# Designing a minibinder for a Duganella surface-adhesin protein E-like domain

The target is a surface-adhesin protein E-like domain-containing protein from Duganella.

Target sequence: MKIPFIFAGLLLVSVNAAADWTKLTTHPGQVEYVDFSTVRTDGALKQIWQLQDFETEKCIGAACYRSIKSLHQYDCKHETSRIKYVVFYAEAMGQGRDLKTLNERELGSDGEFAPVVPGTQGYYEFQGICGTEQKKK

Starting minibinder: MEVKEKEDIIVALQIAKIRLQNYGPAAMALSPFKINPKVFKKVNKKNIDKLKKLAQEKVKSADFSIDELEDLIDDLIEETKKQ

Backbone model:
């Protein structure tokens, strides 16, 4: 009796797309990360996923979250950025069930572009996404 | 206050903190509660005005610190949980 073979024809199974979180800042009870592997370009805009990870649960009614992912867009030419999506997660590090999602429509004015200002987390991300301080414009 | 209304307020306040962390005090100069206009009616107006005024003062003086603004927002989150 013989078992022919292997997983022939399934060699196209993709490798993992695990997140690659880089720590940006630490606050009491919270750490902020960015995933540079999620950078995408859309015309003059670049976008990247950011993560806020909480030391303890925070509750929205009966649903308690431990982390938030947010998709940030950067206009490298005009030096502005905005929040495009926000997702609340039940577990640390963007794990577990997505508890709440806000898209562009639900964000409304909170998703408007604002200037990146030195000394802010947005400015540090801008420098990483849009290049060095000597980026040609 | 209804559970869903409390949830909407807490979500709006958490997003205001994310904006504040990424854009500094200028993020509060317009309004901390643009996602759901009804949130403005359910949150203490005096505290909303305090947040905006403090943010405007920081913008005028080129002060990028956010700790005081974050504390006020955290206080509002805790007040909302208790209602």
């Amino acid at each position: 009796m013989k078992i022919p073979f292997i997983f022939a024809g399934l060699l196209l199974v993709s490798v993992n797309a695990a997140a690659d979180w880089t720590k940006l800042t630490t606050h009491p009870g919270q750490v902020e990360y960015v995933d540079f592997s999620t950078v995408r370009t859309d015309g003059a805009l670049k976008q990247i996923w950011q993560l806020q990870d909480f030391e303890t649960e925070k509750c929205i009614g009966a649903a308690c979250y431990r982390s938030i992912k947010s998709l940030h867009q950067y206009d490298c030419k005009h030096e502005t950025s905005r929040i495009k999506y926000v997702v609340f997660y039940a577990e640390a590090m963007g794990q577990g069930r997505d508890l709440k999602t806000l898209n562009e429509r639900e964000l409304g004015s909170d998703g408007e572009f604002a200037p990146v200002v030195p000394g802010t987390q947005g400015y540090y991300e801008f420098q990483g996404i849009c290049g060095t301080e000597q980026k040609k414009k | 206050m209804e559970v869903k209304e409390k949830e909407d307020i807490i979500v709006a306040l958490q997003i205001a903190k994310i904006r504040l962390q990424n854009y500094g005090p200028a993020a509060m100069a317009l309004s901390p509660f643009k996602i759901n206009p009804k949130v403005f009616k359910k949150v203490n107006k005096k505290n909303i005005d305090k947040l905006k005024k403090l943010a405007q003062e920081k913008v005028k003086s080129a002060d990028f610190s956010i700790d005081e603004l974050e504390d006020l927002i955290d206080d509002l989150i805790e007040e909302t949980k208790k209602q």

All structures and outcomes here come from computed predictions, and no affinity has been measured.

## Trial 1: position 19

Replacing R with Q at binder position 19 leaves the modelled interaction about as strong as before. R19, in the binder's first helix, lies against target D110 and hydrogen-bonds to its backbone, whereas Q19 rests on target I83. The exchange appears roughly even, and the starting design stays.

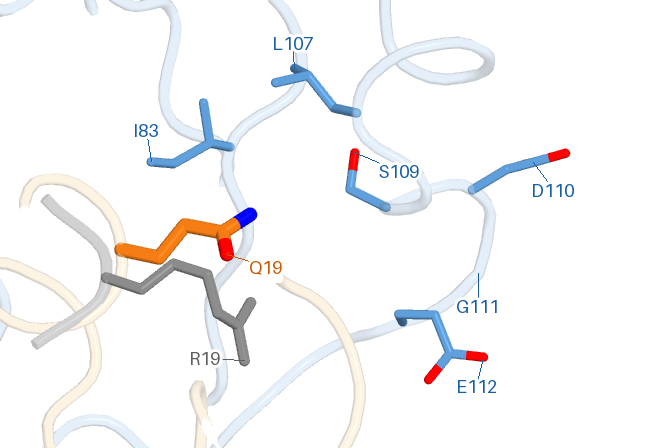
R to Q at position 19 near target I83 and D110, with the old side chain gray, the new one orange and target residues blue. Here and below, any dashes link polar atoms that lie close in one sampled model; the text goes by what most predictions agree on, which may be fewer bonds.

## Trial 2: positions 21 and 22

With Q to F at position 21 and N to G at position 22, the modelled interaction gets much weaker, and no reliable placement emerges. Binder Q21 hydrogen-bonds to target Q30, while N22 hydrogen-bonds to target Q50 and, through its backbone, to T120 and G122. Neither new side chain can form such bonds, and glycine may loosen the helix. Either replacement could be responsible, and both are dropped.

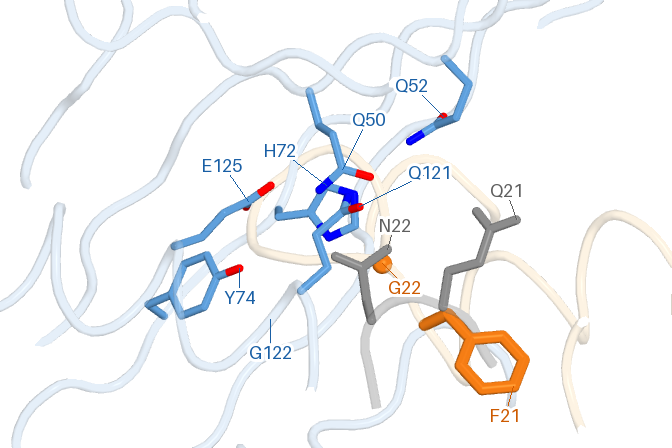
Q to F at position 21 and N to G at position 22, overlaid on the earlier pose near target Q50, H72 and G122.

## Trial 3: positions 15 and 23

I to Y at position 15, paired with Y to M at position 23, weakens the modelled interaction greatly. Y15 keeps the isoleucine's contacts with target L102, L107 and D110, and even adds a hydrogen bond to D110. However, M23 loses the tyrosine's hold on target S81, R82 and A114, and the binder shifts. Crowding at 15 or a lost anchor at 23 could explain the result, and neither replacement is kept.

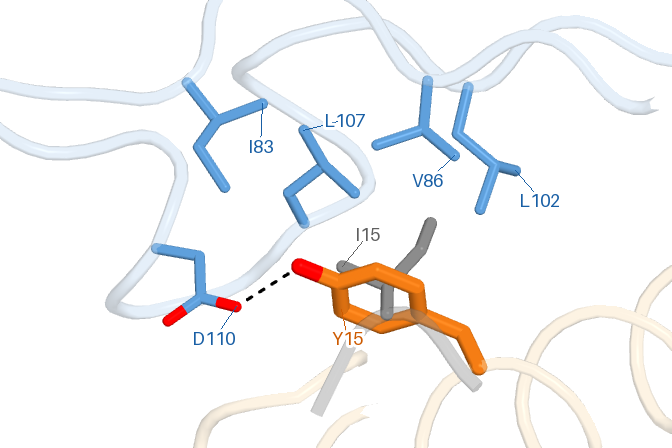
I to Y at position 15 among target V86, L102, L107 and D110.

## Trial 4: position 15

I to E at position 15 makes the modelled interaction far weaker, leaving the binder's position uncertain. Glutamate would put a negative charge against target L102 and L107 and beside the acidic D110. This site probably needs a hydrophobic side chain, and I15 stays.

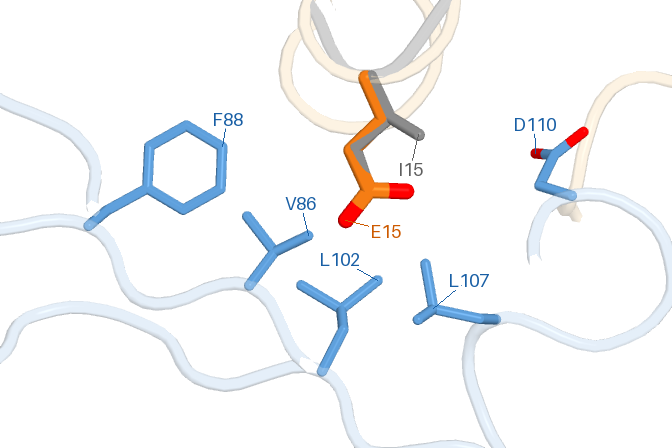
I to E at position 15, overlaid on the earlier pose near target L102, L107 and D110.

## Trial 5: position 14

After Q to L at position 14, the modelled interaction is much weaker and no dependable complex is predicted. Binder Q14 touches target I68 and F88 and hydrogen-bonds to Y65. Despite the hydrophobic neighbours, leucine is rejected, perhaps because it lacks a polar group or its branched end fits poorly.

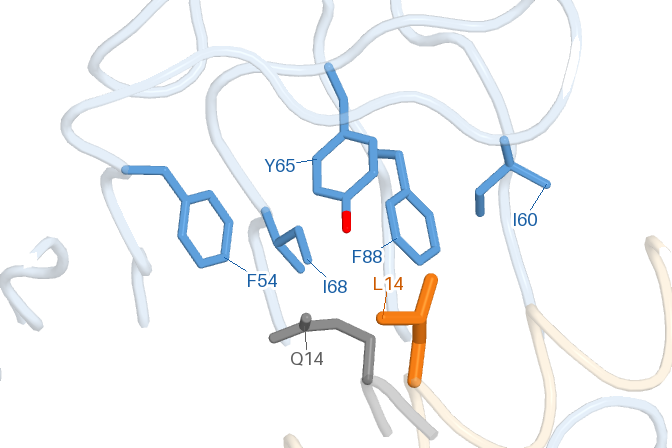
Q to L at position 14 beside target Y65, I68 and F88.

## Trial 6: positions 11 and 64

V to I at position 11, together with F to Q at position 64, strengthens the modelled interaction. I11 keeps the valine's contacts with target I60, F88 and L102 and also reaches K100, while binder K4 no longer sits near that lysine's like charge. In a binder loop, F64 rests on target V117, but Q64 only grazes the area. Fuller packing at 11 is a plausible cause, though the replacements are not tested apart. Both enter the best design so far.

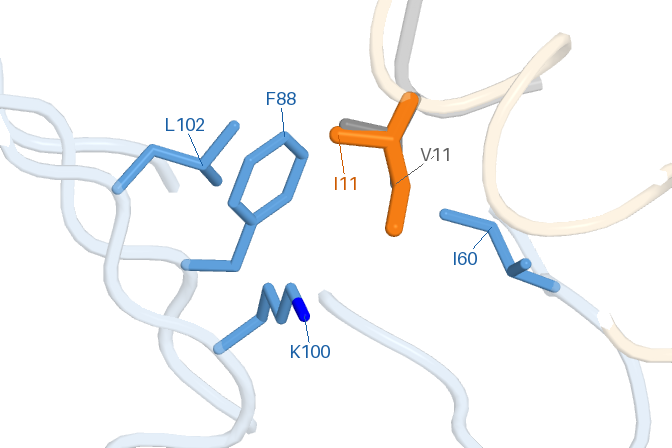
V to I at position 11 among target I60, F88, K100 and L102.

## Trial 7: positions 7 and 19

The replacements E to R at position 7 and R to L at position 19 leave the modelled interaction far weaker, without a trustworthy pose. Binder E7 lies on target I60, and R19 now hydrogen-bonds to the backbone of target D110 and E112. Since glutamine is tolerated at 19, losing arginine alone seems an incomplete explanation. Leucine may be too nonpolar there, or R7 may be repelled by nearby target lysines. Both are discarded.

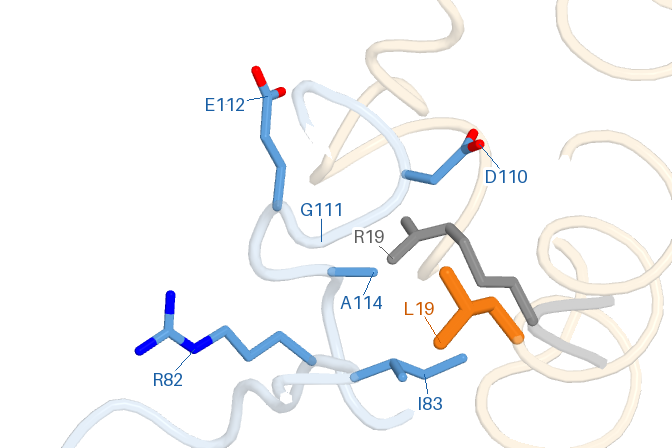
R to L at position 19, overlaid on the earlier pose near target I83, D110 and E112.

## Trial 8: positions 11 and 14

I to D at position 11 and Q to E at position 14 sharply weaken the modelled interaction, and the binder finds no convincing placement. Both positions face the target's hydrophobic patch around F88. Burying carboxylates there probably costs too much lost hydration, so the pair is set aside.

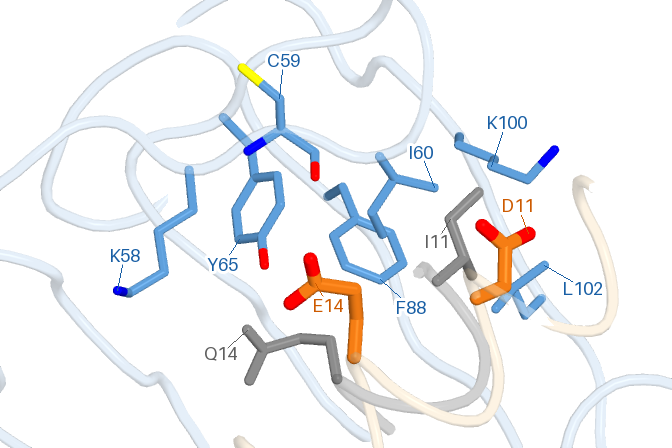
I to D at position 11 and Q to E at position 14 near target I60, Y65, F88 and L102.

## Trial 9: position 21

When Q changes to T at position 21, the modelled interaction gets stronger. Q21 hydrogen-bonds to target Q30 and Q52, whereas the shorter T21 rests against target Q121. Binder K17 takes over the bond to Q30, and N22 settles against target G122. The smaller side chain may let its neighbours fit better, although some packing is lost elsewhere. T21 is carried forward.

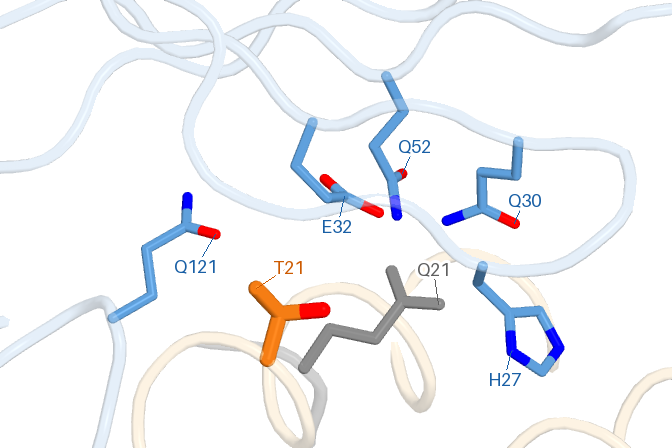
Q to T at position 21 near target Q30, Q52 and Q121.

## Trial 10: position 64

Q to K at position 64 makes little difference to the modelled interaction. Binder Q64 touches target G119, and K64 only brushes the same loop, which suggests a peripheral position. Q64 remains.

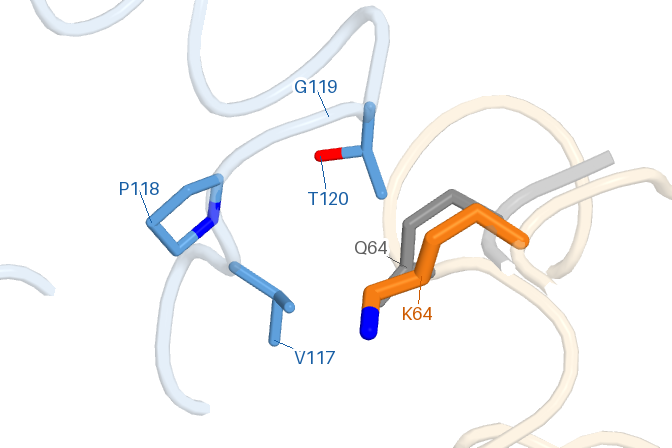
Q to K at position 64 beside target V117, P118 and G119.

## Trial 11: positions 71 and 81

Combining D to P at position 71 with K to H at position 81 gives a much weaker modelled interaction and no settled pose. Both lie in the binder's fifth helix, where D71 hydrogen-bonds to target H27 and K81 hardly reaches target K58 and C59. Proline lacks the backbone NH that a helix needs, making it the likelier cause, but this is not isolated. Neither is retained.

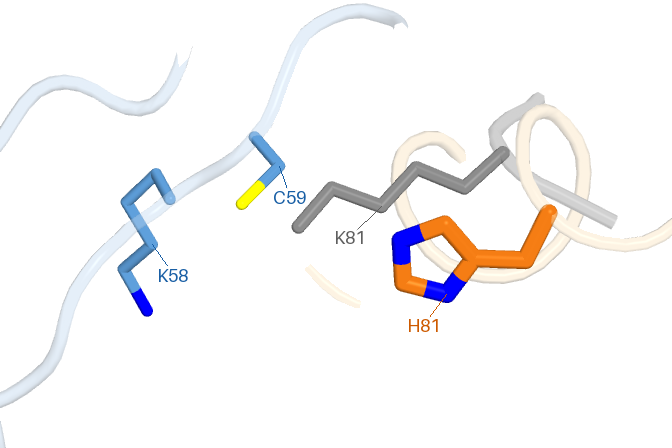
K to H at position 81, overlaid on the earlier pose near target K58 and C59.

## Trial 12: positions 14 and 18

The replacements Q to M at position 14 and I to W at position 18 make the modelled interaction far weaker, with no reliable complex. Binder I18 fits against target Q52, I83 and V86, where tryptophan may be too bulky. Methionine also removes the polar group facing target Y65. The best design so far is unchanged.

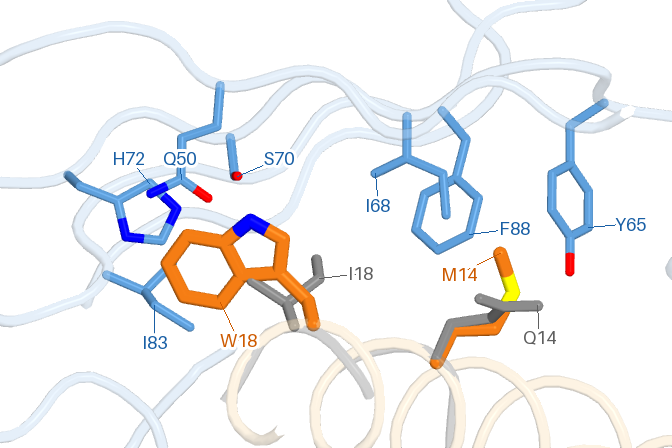
Q to M at position 14 and I to W at position 18, overlaid on the earlier pose near target Y65, I68, I83 and F88.

## Trial 13: positions 15 and 17

With I to V at position 15 and K to I at position 17, the modelled interaction weakens greatly. V15 still touches target L107 and D110 but loses V86, and I17 cannot make the lysine's hydrogen bond to target Q30. Either loss may matter, and a new salt bridge from binder D74 to target K58 evidently does not compensate. Both replacements are dropped.

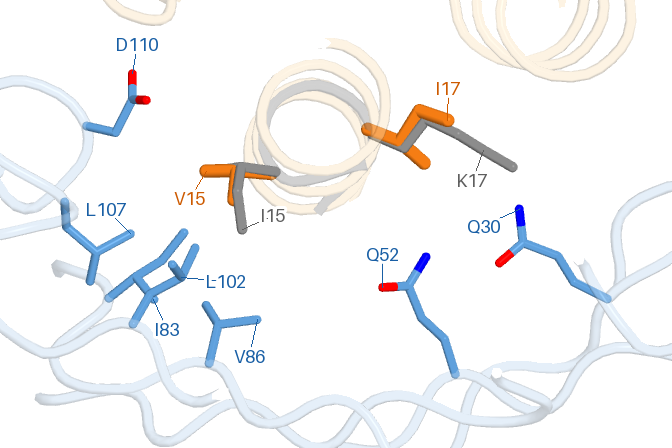
I to V at position 15 and K to I at position 17 near target Q30, V86 and L107.

## Trial 14: position 14

Q to L at position 14, now made alongside I11, T21 and Q64, again leaves the modelled interaction much weaker and the pose uncertain. Glutamine's hydrogen bond and packing against target Y65 are at stake, and the repeated result suggests a local mismatch for leucine. Q14 stays.

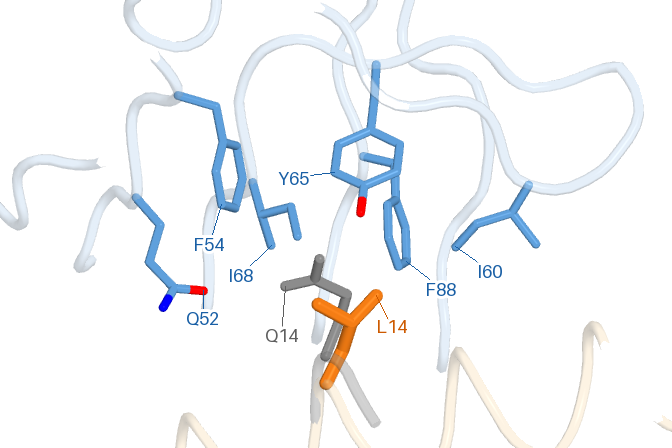
Q to L at position 14 near target F54, Y65, I68 and F88.

## Trial 15: positions 22 and 28

N to K at position 22 and M to I at position 28 weaken the modelled interaction. K22 keeps the hydrogen bond to target Q50 and gains a salt bridge with E125, but the bond from binder K17 to target Q30 disappears. Position 28, in the second helix, makes no lasting target contact with either residue. The contacts do not clearly explain the decline, and the pair is not kept.

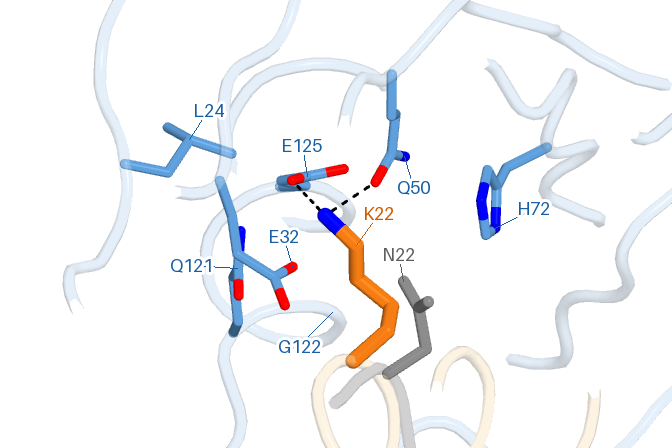
N to K at position 22 near target Q50, H72 and E125.

## Trial 16: position 17

K to H at position 17 produces a far weaker modelled interaction, with no dependable placement. Histidine is shorter, stiffer and mostly uncharged, so it may be unable to reproduce the lysine's hydrogen bond to target Q30. K17 is retained.

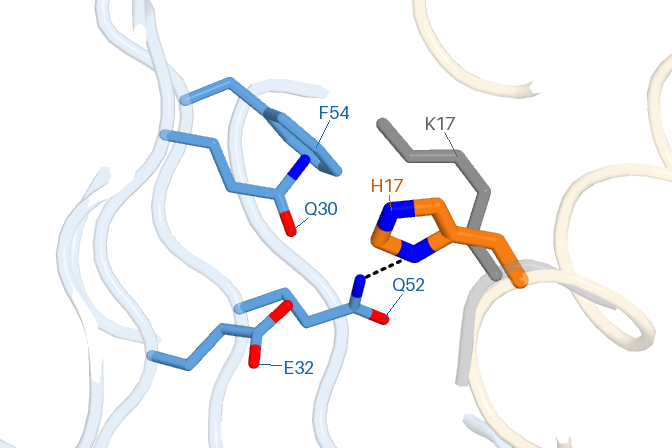
K to H at position 17 near target Q30, E32 and Q52.

## Trial 17: positions 70 and 71

Changing E to L at position 70 and D to V at position 71 makes the modelled interaction stronger. Both acidic residues hydrogen-bond to target H27, but E70 also sits near the like charge of target E32. Afterwards, L70 and binder I66 lie against H27, and V71 against target P28. Added hydrophobic contact and relief of repulsion probably outweigh the lost bonds. Both replacements are carried forward, with their separate contributions unknown.

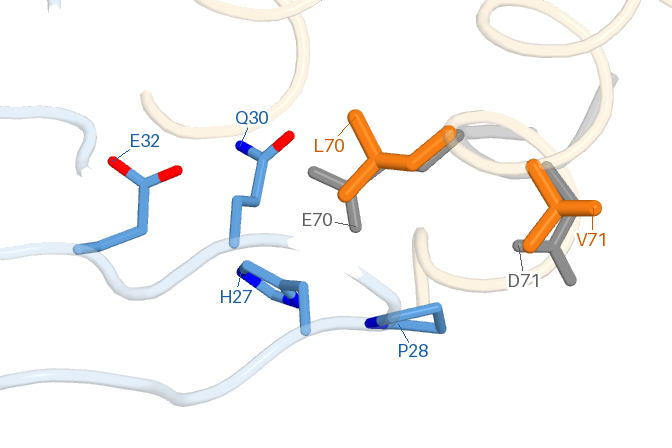
E to L at position 70 and D to V at position 71 beside target H27, P28 and E32.

## Trial 18: positions 14 and 66

Under Q to T at position 14 and I to H at position 66, the modelled interaction holds roughly steady. T14 touches target F88 but loses Y65 and I68, while H66, in a loop, lies on target H27 as isoleucine does. Binder T21 gains hydrogen bonds to target E32 and G122, which may compensate. The bond to Y65 is thus dispensable in this setting, and the best design so far stands.

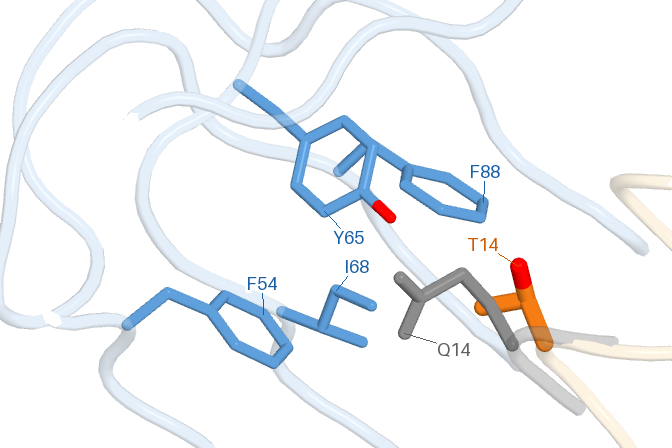
Q to T at position 14 near target Y65, I68 and F88.

## The final design

The best design overall comes from trial 17 and carries I11, T21, Q64, L70 and V71. Its modelled interaction is much stronger than that of the start, and its interface is predicted with confidence.

Final sequence: MEVKEKEDIIIALQIAKIRLTNYGPAAMALSPFKINPKVFKKVNKKNIDKLKKLAQEKVKSADQSIDELLVLIDDLIEETKKQ

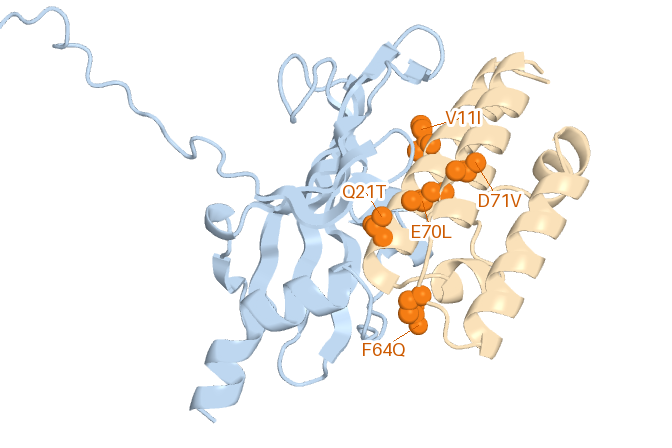
The final complex, with the target pale blue, the binder pale orange and side chains that differ from the start as orange spheres.

## What this target wants from a binder

The predictions favor a first helix that lays medium-sized hydrophobic side chains across the target's strands. Isoleucine suits binder positions 11, 15 and 18, which together cover target I60, I83, V86, L102 and L107. Position 14 appears to prefer a neutral polar residue: glutamine, or threonine in the one combination tried.

Around this core, the predictions favor binder K17 reaching target Q30, a small threonine at 21, N22 bonding to target Q50 and T120, and Y23 at target S81 and A114. The evidence for 18, 22 and 23 comes only from paired replacements. Position 19 accepts arginine or glutamine. In the fifth helix, the hydrophobic pair L70 and V71 is preferred against target H27 and P28, while loop position 64 seems permissive.

The clearest things to avoid are leucine at 14, glutamate at 15 and histidine at 17, each of which greatly weakens predicted binding on its own. Paired replacements also caution against other acidic residues on the hydrophobic patch, bulky aromatics at 15, 18 or 21, and glycine or proline in the contacting helices.